# Antibody variants at a helical face of interleukin-4

## The starting design and its site

The starting design was an antibody Fv that sat across a largely helical face of interleukin-4 from Cercocebus atys.

Target: HNCHIALREIIETLNSLTEQKTLCTKLTITDILAASKNTTEKETFCRAATVLRQFYSHHEKDTRCLGASAQQFHRHKQLIRFLKRLDRNLWGLAGLNSCPVKEASQSTLEDFLERLKTIMREKYSKCSS

Starting design: VH: QVQLVQSGAEVKKPGSSVKVSCKASGYTFSDYIIHWVRQAPGQGLEWMGEIPPIVSIRDYNQRFKGRVTITADESTSTAYMELSSLRSEDTAVYYCARALSFDTDALDIWGQGTLVTVSS VL: DIVMTQTPLSLSVTPGQPASISCRSSQSLVIGTLGLELHWYLQKPGQSPQLLIYEVSNRASGVPDRFSGSGSGTDFTLKISRVEAEDVGVYYCMQDKQYPPTFGQGTKLEIK

Backbone model:
């Protein structure tokens, strides 16, 4: 019940994010969610939130992201707003005090968001009974 | 402690220019976007433009088409707004204001305002 | 530009009574799942504007809990549960969904 509402908001936020195609979304991130086996649902949520938080913490004011025009700058502001909302929602679903991290790989933000969207849609389908 | 202090009132003739300063203190200047808003006597608020101090980007309201120049000096934590080709309808109080965060333009700290009077 | 229309343009309220101010945008302020591009300011007599409510419903620091904001899409409301003498001034809504950011024309609140 609660999972329907939260997951739908996350999926809709991800849809908005993945429509953006900027140099900023092609930047490389440390992906602690990739290739994880035997990961609990709560670990999935907290690791995803951690990846997003690391990205916007490092790149919110990154000149490569701010663009060359007022329009590009405004789109970056929107990207950051969506990422912060997504982090908060995922962290809330995790319900953990800490998120241990062991292994990481490299992904672009764009690829990570697409994979996260797939994961969340799959969880949504299992939630609906 | 966080504050924006503006330069004093000015009286100008039509066709001249005015440059208003806005000095920030109590926070890291480059972390926040500065906006400029004016208010004609007895009227509402009108947004003029913004400057994120860490880049060359400037964003201006098209109503002022080429008459407004907004600059910033990070070394002195001061933003400037220059309005040229002044007209009597430019008589207003000019405010600088700080956005609450980088990703939202809610204006949480305002300067005291600078009255600019344009009279023939 | 997005036009912001406030109603009423002025109101007189007996101390202790509630007040409600409406703000309507000419376009939806929703961006994807974001509907937070609406803020409220109070300009007390002789003062600079001050942020009252940001992102529709969040009270700014130091703002009493008798102030609340709500709304979505094109219709937004500021409510004061019990008006006090210090609430006198002009209230403005502002959108930052689309540039230029635009303000409503203001609502003057007076005490009866």
């Amino acid at each position: 019940h609660n999972c329907h509402i939260a997951l739908r908001e996350i999926i809709e936020t991800l849809n908005s994010l993945t429509e953006q195609k900027t140099l900023c979304t092609k930047l490389t991130i440390t992906d602690i969610l990739a290739a994880s086996k035997n990961t609990t649902e709560k670990e999935t949520f907290c690791r995803a939130a951690t990846v997003l938080r690391q990205f916007y913490s490092h790149h919110e004011k990154d000149t490569r992201c701010l663009g060359a025009s007022a329009q590009q700058f405004h789109r970056h502001k929107q990207l950051i707003r969506f990422l912060k909302r997504l982090d908060r929602n995922l962290w809330g679903l995790a319900g953990l005090n800490s998120c241990p991290v062991k292994e990481a790989s490299q992904s672009t933000l764009e690829d990570f968001l697409e994979r996260l969207k797939t994961i969340m849609r799959e969880k949504y389908s299992k939630c609906s009974s | 402690q966080v504050q924006l202090v503006q330069s004093g009132a000015e009286v100008k003739k039509p066709g001249s220019s005015v440059k208003v300063s806005c000095k920030a203190s109590g926070y890291t200047f480059s972390d926040y976007i500065i906006h400029w808003v004016r208010q004609a006597p007895g009227q509402g608020l009108e947004w003029m433009g913004e400057i994120p101090p860490i880049v060359s980007i400037r964003d201006y309201n098209q109503r002022f088409k080429g008459r407004v120049t907004i600059t910033a000096d990070e070394s002195t934590s001061t933003a400037y707004m220059e309005l040229s080709s002044l007209r009597s309808e430019d008589t207003a109080v000019y405010y600088c204001a700080r956005a609450l965060s980088f990703d939202t333009d809610a204006l949480d700290i305002w300067g005291q305002g600078t009255l600019v009077t344009v009279s023939s | 530009d997005i036009v912001m229309t406030q109603t009423p343009l002025s109101l007189s309220v007996t101390p202790g009574q509630p007040a409600s101010i409406s703000c309507r945008s000419s376009q939806s302020l929703v961006i994807g799942t974001l509907g937070l591009e609406l803020h409220w300011y109070l300009q007390k007599p002789g003062q600079s504007p001050q942020l009252l409510i940001y992102e529709v419903s969040n009270r700014a620091s130091g703002v009493p809990d008798r102030f609340s904001g709500s709304g979505s899409g094109t219709d937004f409301t500021l409510k004061i549960s019990r008006v006090e003498a210090e609430d006198v001034g002009v209230y403005y809504c502002m959108q930052d969904k689309q540039y230029p950011p635009t303000f409503g024309q203001g609502t003057k609140l007076e005490i009866k």

All structures and effects on binding were computed, and none was measured. Numbering is sequential along each chain. Antibody residues are marked heavy or light, and unmarked residues belong to the target.

Heavy CDR2 and heavy F102 covered a hydrophobic patch formed by L66 and F73. Acidic side chains of the antibody paired with K61, K77, R81 and K84, while light CDR1 lay against E12, T13, F82 and R85. Each step was applied to the best design so far, the incumbent, and compared with it.

## Heavy CDR2 near F73 and H74

Step 1, heavy D59S, replaced an aspartate that touched A70 and H74 and hydrogen-bonded to the latter. Predicted affinity was essentially unchanged, and the starting design remained the incumbent. Serine kept the bond to H74, which suggested that this contact needed no charge.

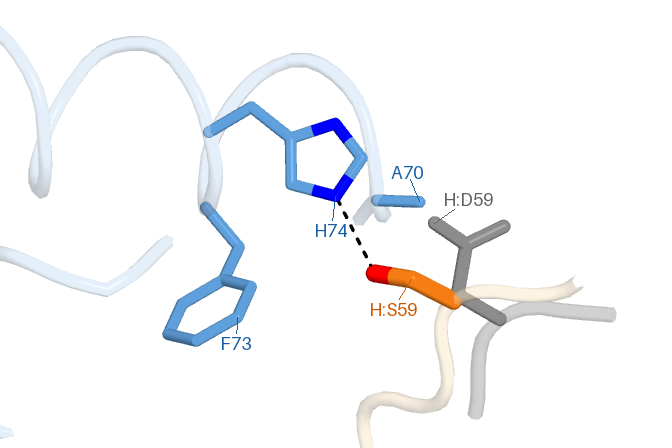
Heavy D59S beside A70, F73 and H74, with the old side chain gray, the new one orange and target residues blue. These views use one predicted model apiece and draw its polar contacts as dashes; only those that persist from model to model count as bonds in the text.

In step 2, heavy P52F replaced a proline resting on F73. The modelled interaction became stronger, and this variant became the incumbent. Phenylalanine reached K61 and L66 as well as F73, and heavy F102 gained contact with H76, K77 and I80. The larger side chain probably covered the hydrophobic patch more fully.

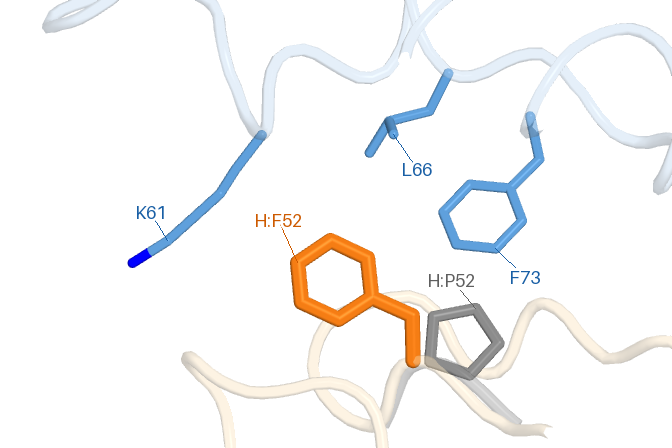
Heavy P52F with K61, L66 and F73.

## The hydrophobic patch and the surrounding rim

Step 3 combined heavy F102I/light T33S. The phenylalanine lay against E60, L66, F73, H76, K77 and I80, while the threonine touched E12 and hydrogen-bonded to T13. Predicted affinity decreased, and the pair was dropped. Serine preserved the threonine's contacts, but isoleucine reached only E60, making lost packing the likelier cause.

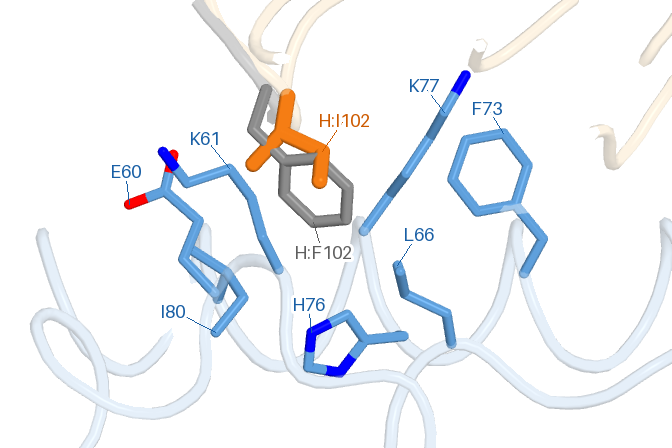
Heavy F102I among E60, L66, F73, H76, K77 and I80.

Step 4, heavy F52L/light T33S, altered the ring on K61, L66 and F73 along with the threonine beside E12 and T13. The modelled interaction held level, so the incumbent stayed. Leucine still covered L66 and F73, and serine still bonded to T13. A large aliphatic side chain apparently could stand in for this ring.

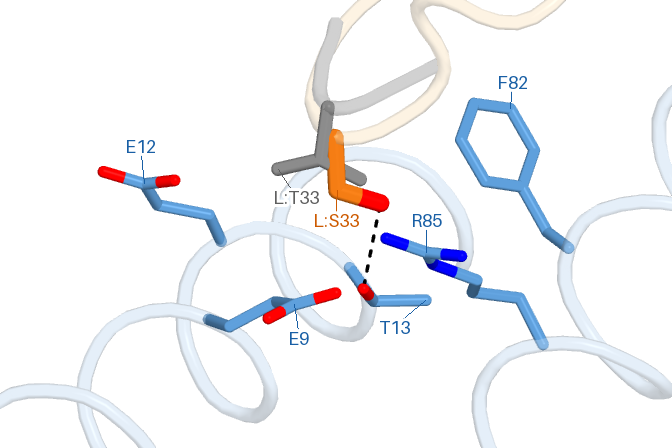
Light T33S near E9, E12 and T13.

Heavy D31N/heavy D59Y, in step 5, replaced the aspartate salt-bridged to K61 and the one lying on A70 and H74. The modelled interaction weakened, and neither replacement was kept. Asparagine only grazed K61, while tyrosine bonded to the S69 backbone and met A70 and F73 but not H74. Either loss of contact may have contributed.

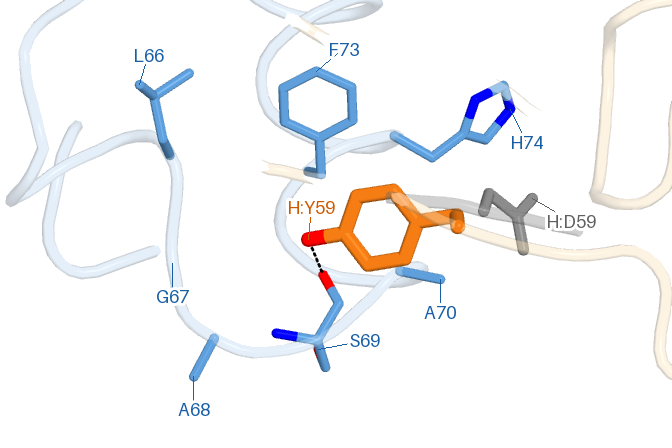
Heavy D59Y with S69, A70, F73 and H74.

Step 6, heavy D59N/light L34V, changed the aspartate on A70 and H74 and a leucine against R81, F82 and R85. Predicted affinity hardly moved, and the incumbent stood. Asparagine made little contact and valine retained only R85. New hydrogen bonds from light T33 to E9 and from the light L36 backbone to R81 may have compensated.

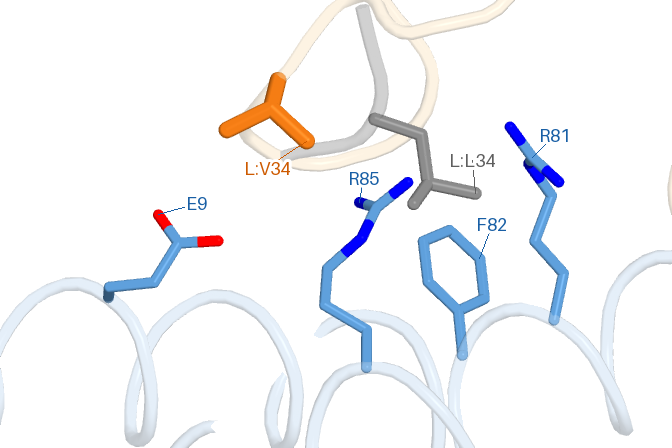
Light L34V with R81, F82 and R85.

Step 7 tested light T33S alone, at the threonine contacting E12 and T13. The modelled interaction was about as strong as before, and the replacement was not retained. Serine's hydroxyl kept the T13 bond, so the methyl group seemed dispensable. This pointed to heavy F102I as the source of the decrease in step 3.

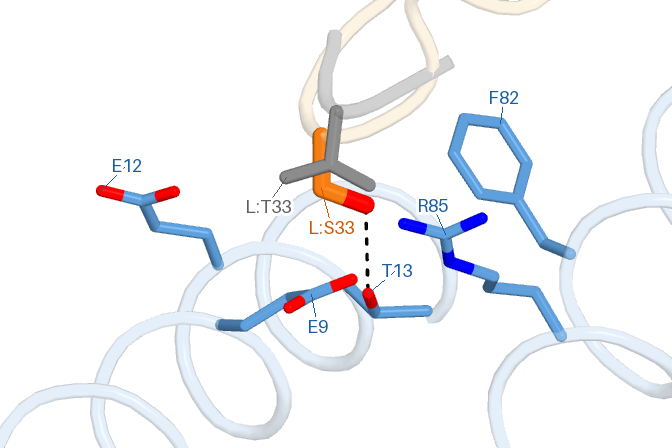
Light T33S beside E12 and T13.

In step 8, light T33N put an amide in place of the same hydroxyl partner of T13. The incumbent remained, as predicted affinity was similar. Asparagine held E12 and T13 and added a bond to the E9 backbone. Such bonds often yield little at a rim, where they compete with water.

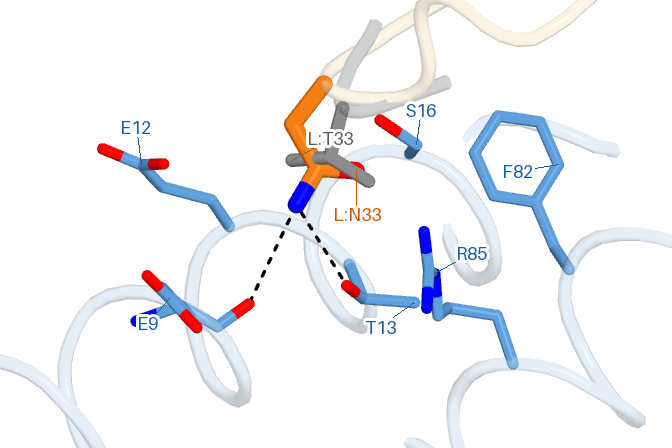
Light T33N with E9, E12 and T13.

Step 9, heavy I57T, exchanged an isoleucine lying on L66 and F73. No clear change in the modelled interaction followed, and isoleucine was kept. Threonine stayed on F73 and gave up L66 for a hydrogen bond to the G67 backbone, apparently an even trade.

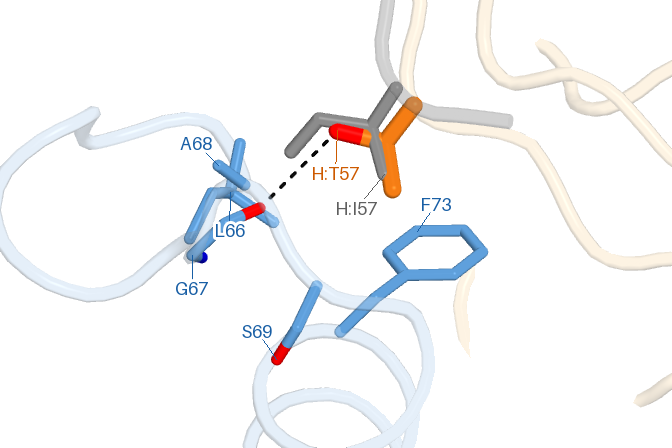
Heavy I57T with L66, G67 and F73.

Step 10 introduced light T33G/light Y99S. The threonine touched E12 and bonded to T13, and the tyrosine touched H74 and bonded to K77. Predicted affinity stayed about level, leaving the incumbent in place. Glycine merely brushed E9 and E12, and serine made no lasting contact, so neither original side chain appeared essential.

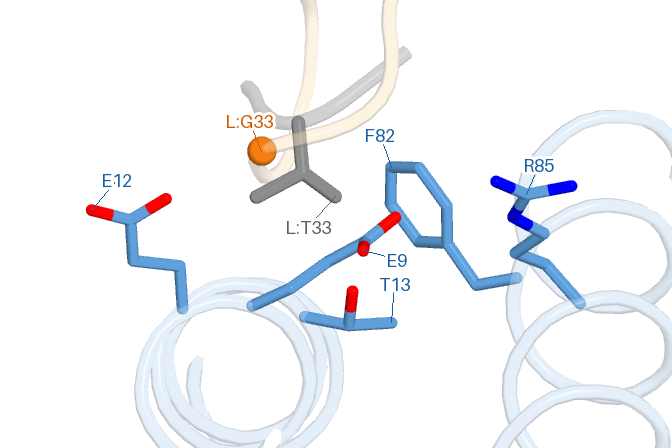
Light T33G near E9, E12 and T13.

## Heavy CDR3 between E60 and I80

Step 11, heavy F102Y/light Y99W, enlarged both the ring set among E60, L66, F73, H76, K77 and I80 and the tyrosine at H74 and K77. Predicted affinity decreased sharply, and the pair was discarded. The new tyrosine kept the phenylalanine's partners, while tryptophan stayed on H74 without bonding to K77. These contacts did not explain so large a drop, since step 10 had tolerated losing that bond. A buried hydroxyl or a crowded indole was possible, but neither was tested alone.

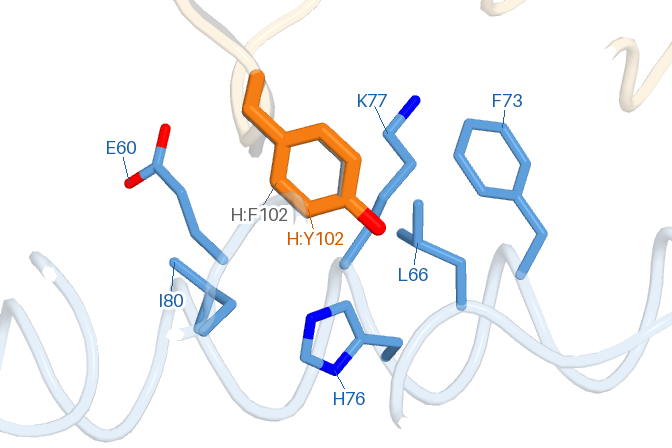
Heavy F102Y among E60, L66, F73, H76, K77 and I80.

In step 12, heavy I57T/heavy F102D replaced the isoleucine on L66 and F73 together with the same central phenylalanine. The modelled interaction became far weaker, and the incumbent stayed. The antibody could not be placed reliably on the target. Because heavy I57T alone had been neutral, aspartate was the probable cause, removing the ring and bringing negative charge near E60.

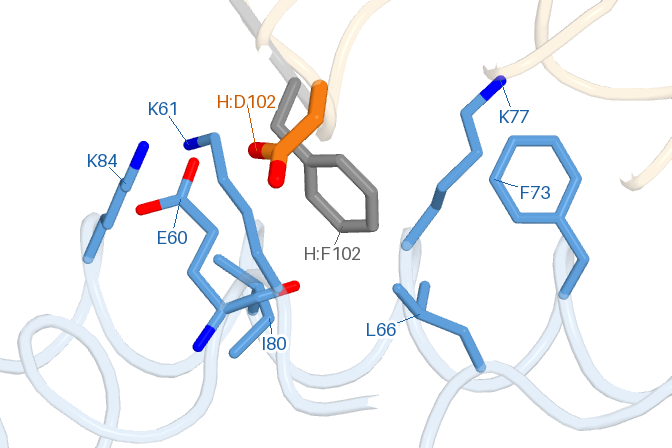
Heavy F102D with E60, L66, F73 and K77.

Step 13, heavy F102R, put a positive side chain where the ring spanned the site from E60 to I80. Predicted affinity fell steeply, and the replacement was rejected. Again no dependable binding geometry emerged. With isoleucine and both charges disfavored, the site appeared to prefer a nonpolar aromatic ring.

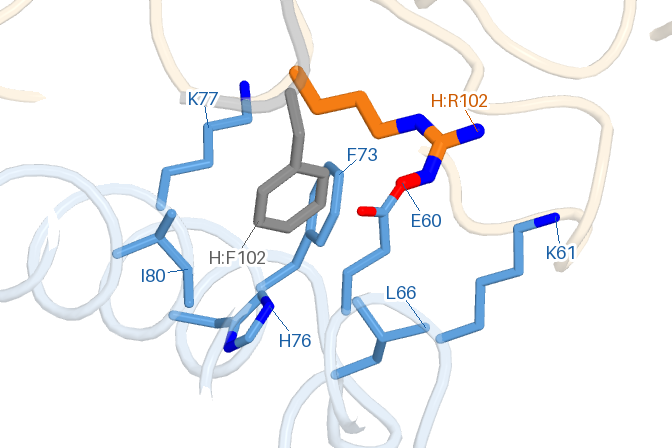
Heavy F102R with E60, L66, F73, H76 and I80.

## Contacts around R81, F82 and K61

Step 14, light T33G/light E37F, changed the threonine at E12 and T13 and a glutamate that lay against R81 in a salt bridge. Predicted affinity increased, and both replacements entered the incumbent. Phenylalanine packed against R81, and although the new glycine made little contact, neighboring light G32 formed a backbone hydrogen bond with T13. An aromatic face suits arginine, and glycine may have let the loop settle closer, but neither effect was isolated.

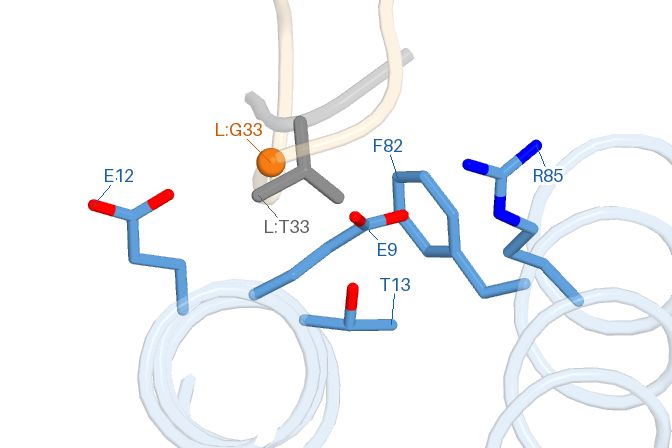
Light T33G with E9, E12, T13, F82 and R85.

Heavy I33T/heavy F52Y followed in step 15, at an isoleucine touching F73 and K77 and the ring on K61, L66 and F73. The modelled interaction was little altered, and the pair was not carried forward. Threonine retained F73, and tyrosine retained L66 and F73. Keeping the hydrophobic patch covered was probably sufficient.

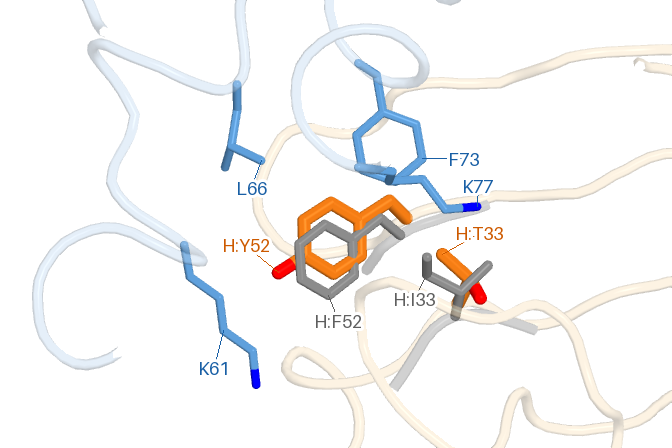
Heavy I33T/heavy F52Y with K61, L66, F73 and K77.

Step 16, light F37W, enlarged the ring resting on R81. Predicted affinity was comparable, so phenylalanine stayed. Tryptophan reached F82 as well as R81, but heavy T104 and light L34 lost their packing on R81, which may have cancelled any gain.

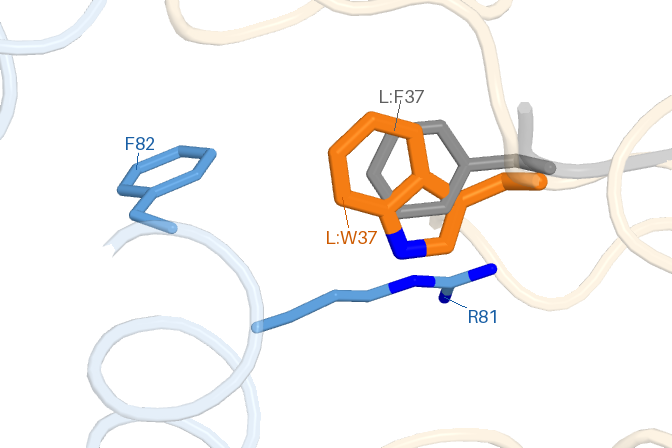
Light F37W with R81 and F82.

Step 17, heavy T104D/light G32F, replaced a threonine against R81 and the glycine whose backbone bonded to T13. The modelled interaction grew weaker, and the incumbent was retained. Aspartate formed a salt bridge with R81, while phenylalanine met S16 and F82 but lost the bonding to T13. Light I31 also left F82. The bulky ring may have displaced the loop, although a cost from the aspartate could not be excluded.

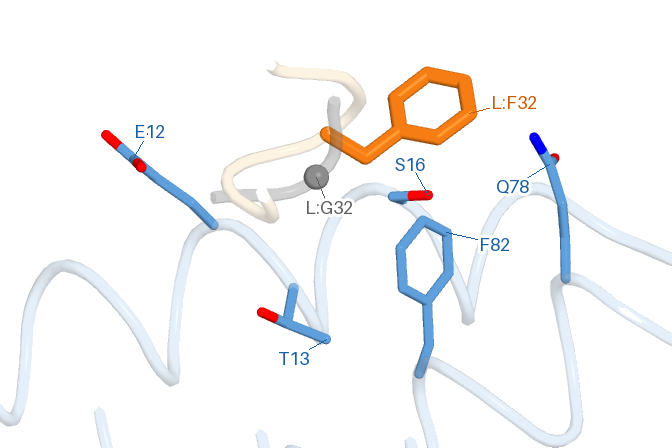
Light G32F with T13, S16 and F82.

In step 18, heavy I54L/light I31L exchanged an isoleucine lacking stable target contact and another resting on F82. The modelled interaction strengthened, making this variant the incumbent. Heavy L54 reached K61, light L31 stayed on F82, and light L34 traded R81 for E9. Leucine's different branching may have improved the fit at either site or both.

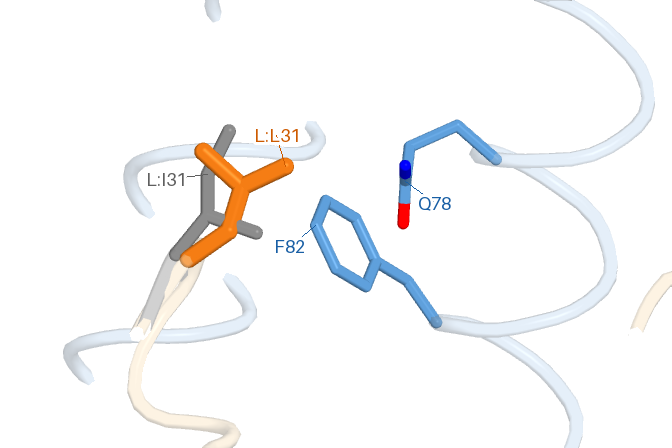
Light I31L with Q78 and F82.

## Light CDR3 at H74 and K77

Step 19 tested light Y99S alone, removing the tyrosine that touched H74 and bonded to K77. Predicted affinity showed no clear shift, and the incumbent stood. Serine scarcely reached H74, which implied, as in step 10, that the tyrosine added little.

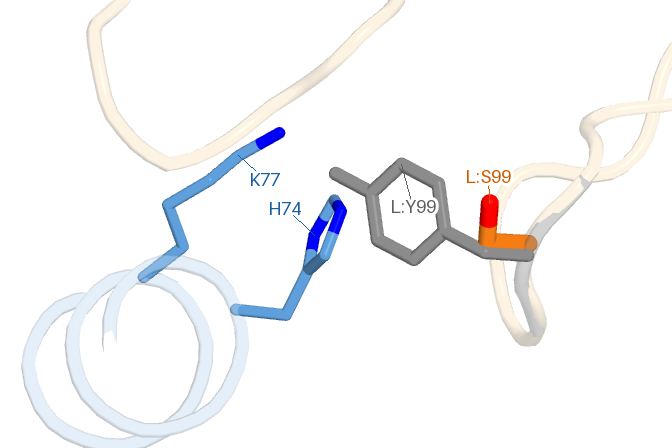
Light Y99S with H74 and K77.

## The whole interface

The best design was the incumbent from step 18, carrying heavy P52F/I54L and light I31L/T33G/E37F. Its predicted affinity was far higher than that of the starting design, and its interface was modelled with confidence.

Final design: VH: QVQLVQSGAEVKKPGSSVKVSCKASGYTFSDYIIHWVRQAPGQGLEWMGEIFPLVSIRDYNQRFKGRVTITADESTSTAYMELSSLRSEDTAVYYCARALSFDTDALDIWGQGTLVTVSS VL: DIVMTQTPLSLSVTPGQPASISCRSSQSLVLGGLGLFLHWYLQKPGQSPQLLIYEVSNRASGVPDRFSGSGSGTDFTLKISRVEAEDVGVYYCMQDKQYPPTFGQGTKLEIK

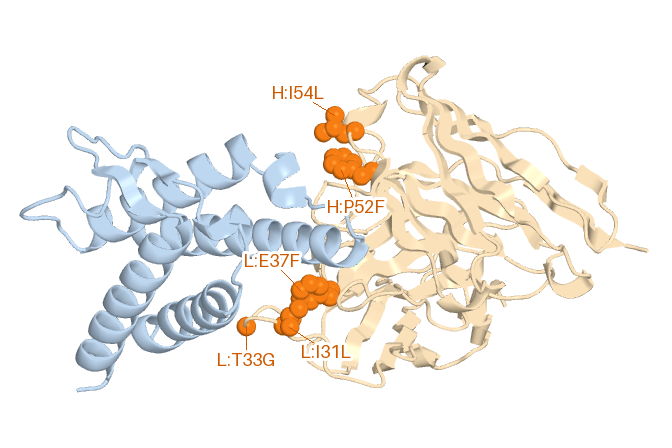
The final complex, with the target pale blue, the antibody pale orange and side chains that differ from the start as orange spheres.

The predictions favored a hydrophobic core over L66 and F73, with phenylalanine at heavy 102 and a large side chain at heavy 52, where phenylalanine, leucine and tyrosine all served. Around it, heavy D31, heavy D103 and the heavy E50 and D105 pair met K61, K84 and K77 respectively, though none of these acids was tested individually. At R81, the favored arrangement combined an aromatic ring at light 37 with salt bridges from light E55 and light D96. Glycines at light 32 and 33 accompanied backbone bonding to T13, and leucines at heavy 54 and light 31 were favored as a pair.

Heavy 57, heavy 59 and light 99 tolerated smaller polar residues. The predictions argued most strongly against charge at heavy 102, and also against isoleucine there. Heavy F102Y/light Y99W was strongly disfavored, and heavy D31N/heavy D59Y and heavy T104D/light G32F less so, in each case only as a combination.